Side-chain edits to a nanobody against urease subunit beta

The starting design was a 124-residue nanobody that could not be placed with confidence anywhere on its target, urease subunit beta. All structures and outcomes here were computed, not measured.

Target: MTVGAYYLYGDEPIEINAGRAKASVTVSNTGDRAIQVGSHYHFFEANRALDFDRNATLGKHLDIPAGTSVRFEPGATREVELTAYAGHQRLVGFSNLTDGGITAEDTRTRALARAVERGFKGARKEGEN

Starting binder: QVQLVESGGGLVQPGGSLRLSCAASGFTFDDYAMNWVRQPPGKGLEWVSGIGRLVPKETYADSVEGRFTIIRDNDKKMVYLQMTSLKTEDTAVYYCARESEYVSFRGPGSLTVEGQGTQVTVSS

Numbering runs sequentially along each chain, with no antibody scheme. Each round edited the best binder so far, called the reference, and was compared with it.

1. The binder was changed by L54G in CDR2, where the leucine's contacts were unknown. What followed for predicted binding was impairment. The pose remained uncertain, so contacts could not explain why.

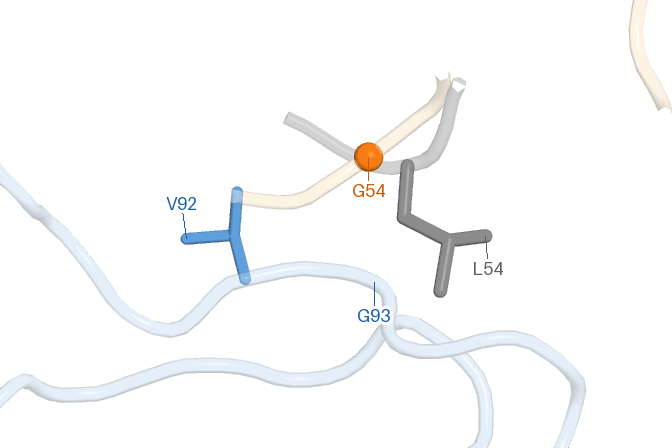
L54G near target V92 and G93, with the old binder overlaid on the new pose (old side chain gray, new orange, target blue). The close-ups each come from a single predicted structure, whose polar contacts are dashed; some don't hold up in repeat predictions, and the text doesn't count them.

2. R53N replaced the neighboring arginine, also without known partners. With this edit, modelled binding suffered. A long, charged side chain had become short and neutral, but no reliable pose showed why that mattered.

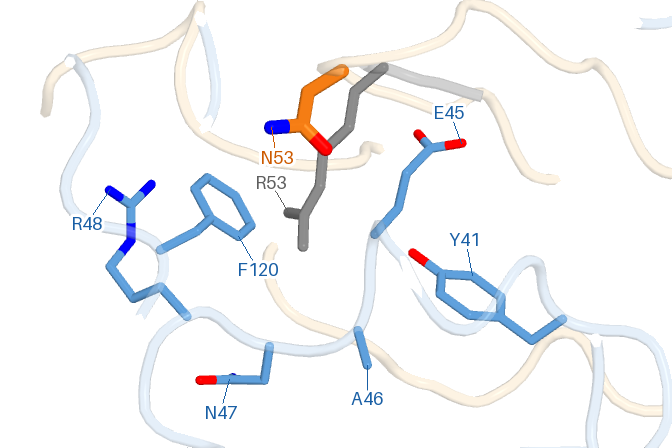
R53N near target Y41, E45, R48 and F120.

3. D31S+G52R+Y102D altered one residue in each CDR, none with established contacts. This form was predicted to grip the target less tightly. Its placement was still unclear, and no single edit could be blamed.

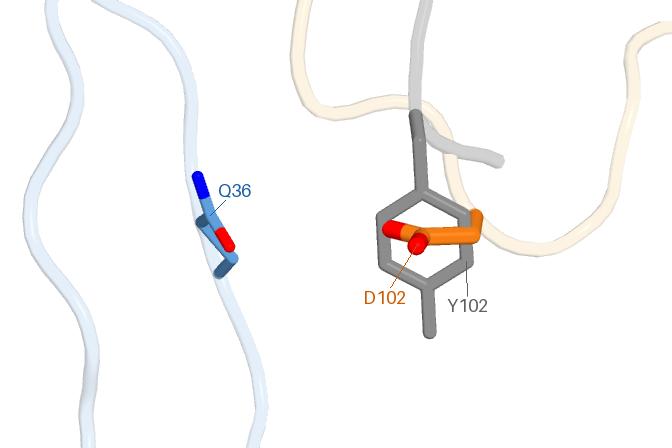
Y102D near target Q36, with the old binder overlaid on the new pose.

4. S104Q lengthened a CDR3 serine whose partners were unknown. Under this edit, the predicted interface became far stronger, and the variant became the reference. The Q104 backbone paired with those of target Q36 and G38, while its side chain lay against target Y41, A46 and N47 and hydrogen-bonded to the N47 backbone. Glutamine's reach and polar tip probably anchored the loop beside the target's strand.

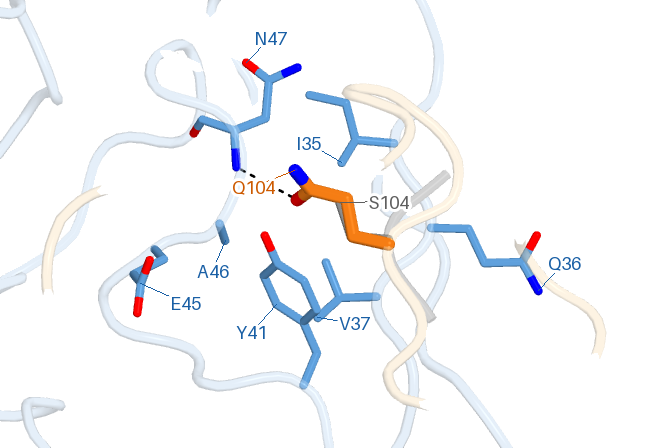
S104Q near target Q36, Y41, A46 and N47.

5. R53F+K57I+P108I came next. Binder R53 had hydrogen-bonded to target E45 and R118 and touched F120, but lay near the like-charged R48. Binder K57 had grazed target V92, and framework P108 had no lasting contact. The edits raised predicted affinity and were carried forward. F53 rested against target E45 and F120, and I57 against target H42 and L91, while I108 stayed unengaged. Binder D31 gained a salt bridge to target R118. Less repulsion and more nonpolar packing may have helped, though no edit was isolated.

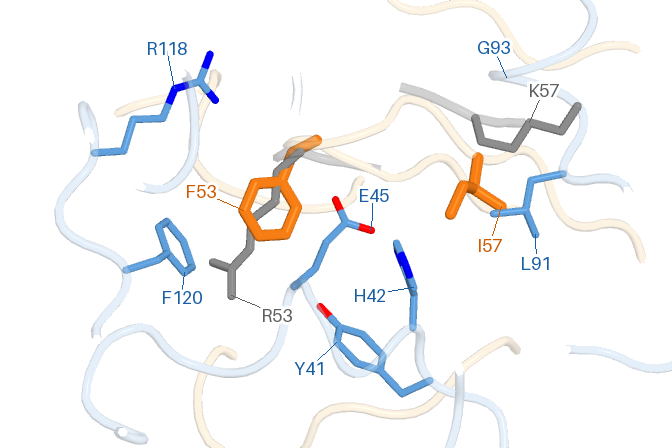
R53F+K57I near target H42, E45, L91 and F120.

6. The binder was changed by Q104I+F105W+R106L. Q104 by now also hydrogen-bonded to target Y41, F105 lay on target Q36, G38 and S69, and framework R106 met target H40. A large impairment of predicted binding followed. I104 kept only the backbone pairing with target Q36 among its hydrogen bonds, W105 merely brushed target G67, and L106 disengaged. Isoleucine's lack of a polar tip plausibly contributed.

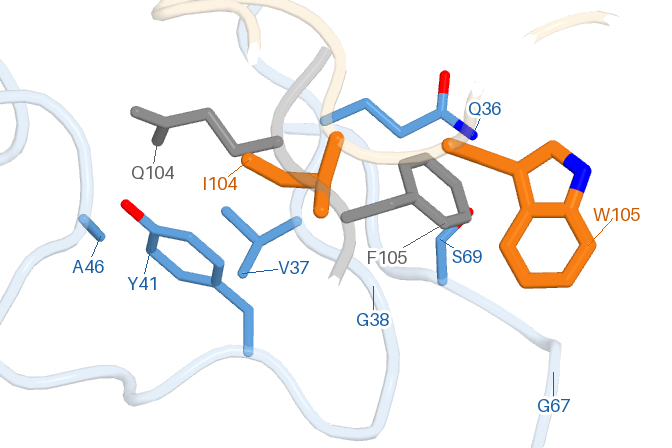
Q104I+F105W near target Q36, V37, Y41 and G67.

7. Q104S alone removed the glutamine that bridged the target's strand and its Y41 loop. With serine restored, modelled binding suffered. S104 held no lasting contact, and the pose shifted, bringing binder A33 and W47 onto target Y41 and H40 and breaking binder D31's salt bridge to target R48. This supported an anchoring role for glutamine.

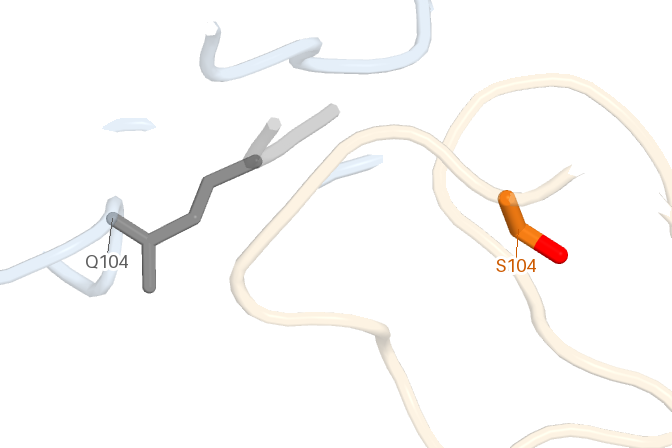
Q104S, with the old binder overlaid on the new pose.

8. L54W+Q104W enlarged both that glutamine and a leucine nestled among target F44, E45, R114, A115 and F120. This form was expected to grip far less tightly. W54 kept those neighbors but lost a backbone hydrogen bond to target R114, while W104 came away as the pose shifted. The bulky ring probably did not fit the glutamine's site, though either edit could have contributed.

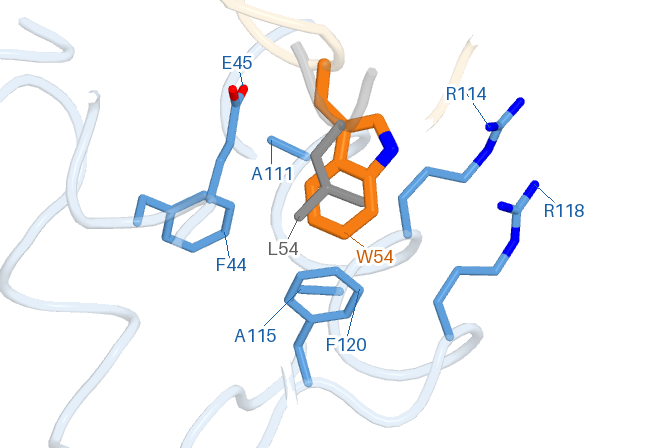
L54W near target F44, E45, R114, A115 and F120.

9. E58P+Q104S changed a CDR2 glutamate resting on target V92, along with the glutamine beside target Y41. Under these edits, the modelled interface became far weaker. The P58 backbone hydrogen-bonded to target H88, S104 detached, and the binder moved. The loss exceeded that from Q104S alone, suggesting an added cost from proline, which restricts the backbone and lacks an amide hydrogen.

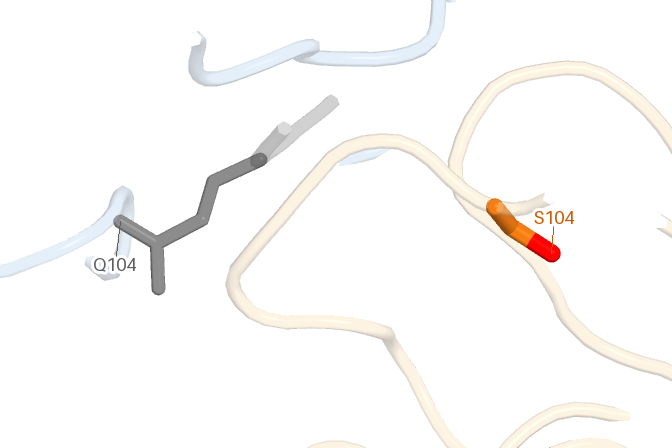
Q104S, with the old binder overlaid on the new pose.

10. D30E+Y102Q+Q104M replaced the same glutamine, an aspartate whose backbone bonded to target R118, and a tyrosine touching target R33 and Q36. The edits lowered predicted affinity. In the shifted pose, E30 and Q102 had no steady partners and M104 only skimmed target Q36. Methionine has roughly glutamine's reach without its amide, hinting that length alone was insufficient, although the other edits confounded the comparison.

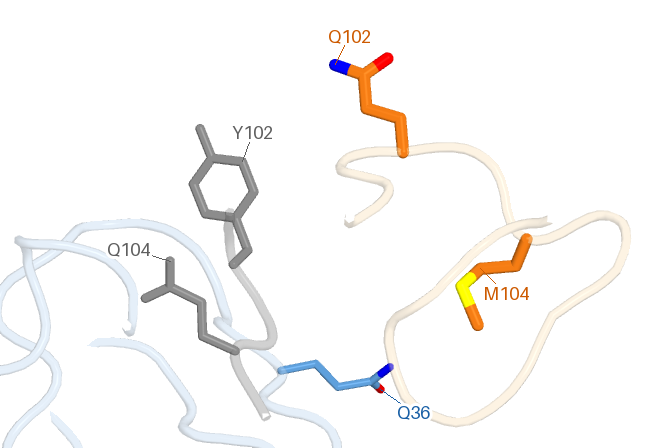
Y102Q+Q104M near target Q36, with the old binder overlaid on the new pose.

11. The binder was changed by I57L+Q104S+F105H. I57 had touched target H42 and L91, while Q104 and F105 lined the target's strand. Predicted binding was impaired. L57 met target H42, Y85 and Q89 in a shifted pose, and S104 and H105 lost their hold. The result resembled Q104S alone, which may have accounted for it.

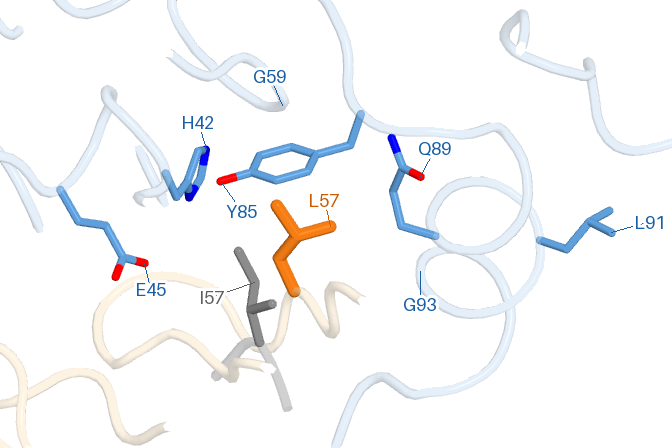
I57L near target H42, Y85, Q89 and L91.

12. Y102G+R106Y replaced a ring lying on target R33 and an arginine lying on target H40. With this pair, computed binding was essentially unaffected, and the reference stayed. Despite a shift in pose, G102 preserved the backbone pairing with target Q36, and Y106 settled on target Y41. Position 102 therefore seemed to contribute mainly through its backbone.

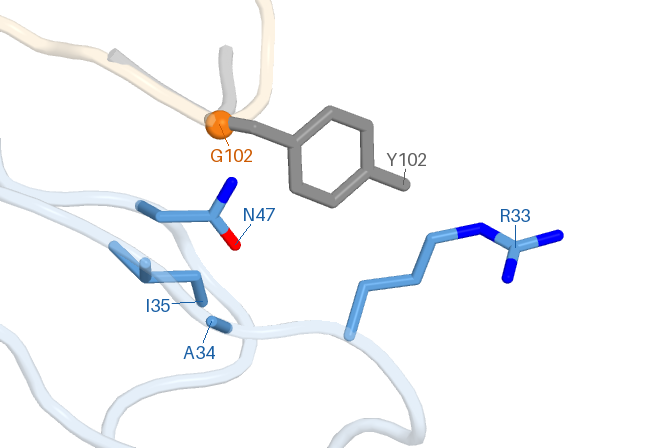
Y102G near target R33, A34, I35 and N47.

13. E58Y+F105T altered the glutamate on target V92 and the phenylalanine on target Q36, G38 and S69. This form was predicted to grip less tightly. The binder shifted, with Y58 reaching target Y7, L8 and Y9, while T105 kept target Q36 and G38 but lost S69. Either the displaced CDR2 contact or threonine's smaller surface could have been responsible.

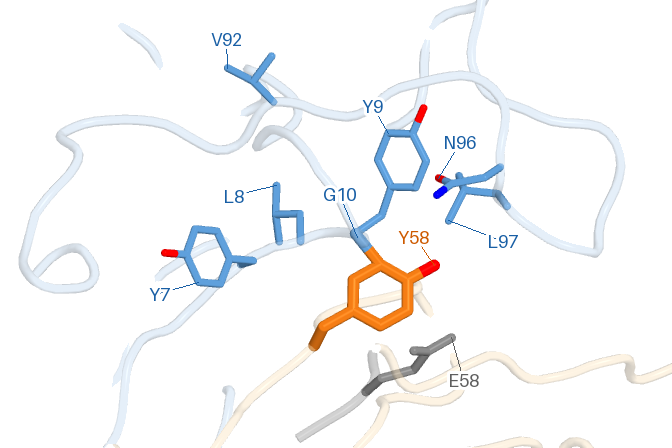
E58Y near target Y7, L8, Y9 and V92.

14. D30E+D31E+I57R followed. D30's backbone had bonded to target R118, D31 had formed salt bridges with target R48 and R118, and I57 had touched target H42 and L91. Under these edits, the predicted interface became weaker. E30 merely rested on target R118, E31 bridged only to target R48, and R57 turned to target Y85. The longer acids may have fitted less well, or arginine may have been ill suited beside target L91.

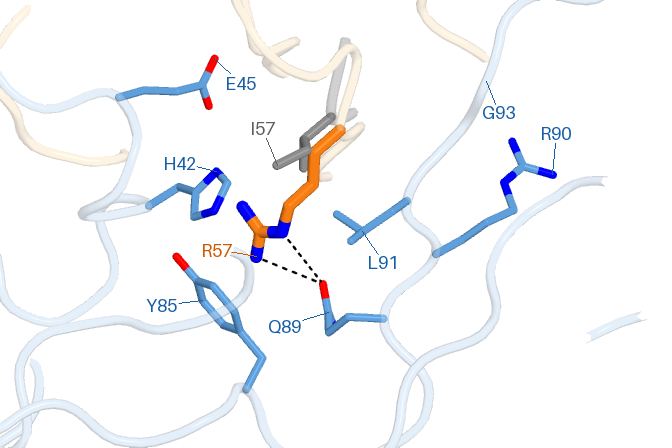
I57R near target H42, Y85 and L91.

15. D31Q+V55F+R106F changed the salt-bridging aspartate, a valine against target H42 and F94, and the arginine on target H40. The edits kept predicted affinity about unchanged and were not retained. In a shifted pose, Q31 hydrogen-bonded to target R48, F55 reached a broad patch including target I16, L58 and L91, and F106 met target Y41. Extra nonpolar packing may have offset the lost salt bridges.

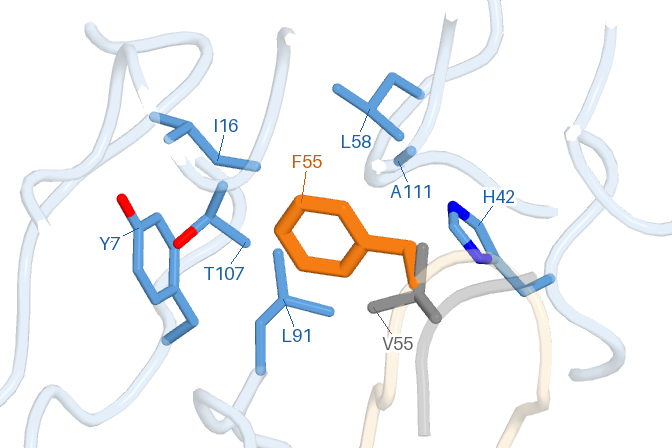
V55F near target Y7, I16, H42, L58 and L91.

16. The binder was changed by R106F alone, at the contact with target H40. No net effect on predicted binding followed, and the reference stood. F106 lay against target Y41, as tyrosine had in round 12, apparently trading one contact for another of similar worth.

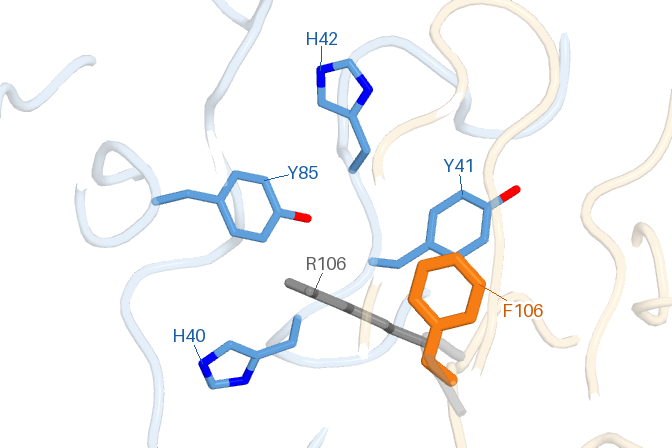
R106F near target H40, Y41, H42 and Y85.

17. I57S+S110G shrank the isoleucine on target H42 and L91 and a framework serine without a steady partner. With these edits, predicted binding improved, giving a new reference. S57 still touched target L91, and G110 stayed unengaged. Binder E58 now paired backbones with target V92, and binder R106 hydrogen-bonded to the target Q89 backbone. A smaller residue 57 may have let the backbones approach, though S110G could also have contributed.

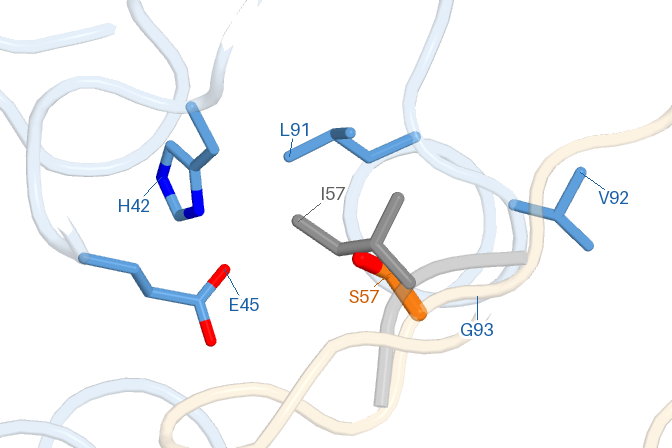
I57S near target H42, L91 and V92.

18. F53K+Q104S+F105H replaced the ring on target E45 and F120 and two residues lining the target's strand. This form was predicted to grip far less tightly. K53 hydrogen-bonded to target Y41 and E45, but S104 and H105 came away and the pose shifted. Restoring positive charge at position 53 may have compounded the loss of the glutamine.

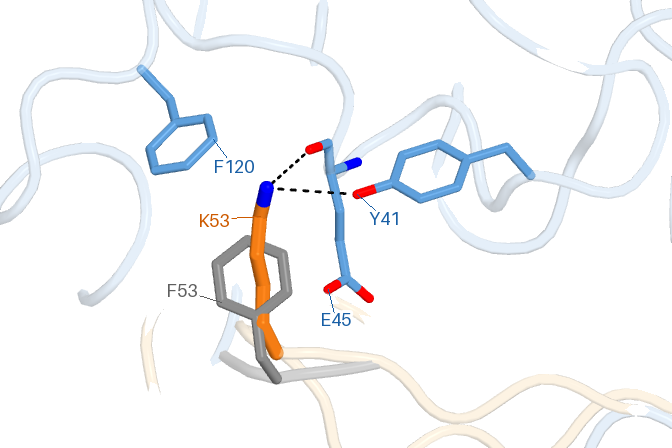
F53K near target Y41, E45 and F120, with the old binder overlaid on the new pose.

The best design was the reference from round 17, which differed from the start by R53F+K57S+S104Q+P108I+S110G. Its predicted binding was far stronger, and its interface was modelled with confidence.

Final binder: QVQLVESGGGLVQPGGSLRLSCAASGFTFDDYAMNWVRQPPGKGLEWVSGIGFLVPSETYADSVEGRFTIIRDNDKKMVYLQMTSLKTEDTAVYYCARESEYVQFRGIGGLTVEGQGTQVTVSS

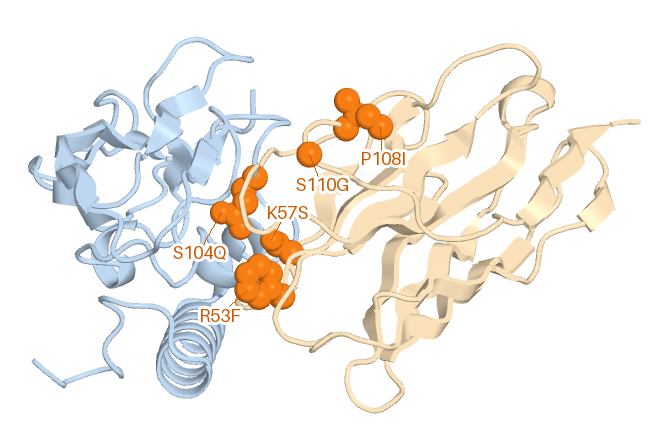
The final complex, with the target pale blue, the binder pale orange and side chains that differ from the start as orange spheres.

Above all, the predictions favored glutamine at binder position 104, pairing backbones with target Q36 and G38 while its amide reached target Y41 and N47. They favored keeping phenylalanine beside it at 105. In CDR2, the preferred design placed nonpolar F53, L54 and V55 against the target surface around H42, F44 and F120, with their backbones bonded to target E45. A small residue at 57 accompanied backbone pairing between binder E58 and target V92, and aspartates at binder positions 30 and 31 met target R118 and R48.

The predictions tolerated aromatic rings at 106 and, in combinations, glycine at 102, glutamine at 31 and phenylalanine at 55. They disfavored every variant that replaced Q104, and glycine at 54 or asparagine at 53 in the starting design. Lysine at 53, arginine at 57 and proline or tyrosine at 58 also looked best avoided, though each was tried only alongside other edits.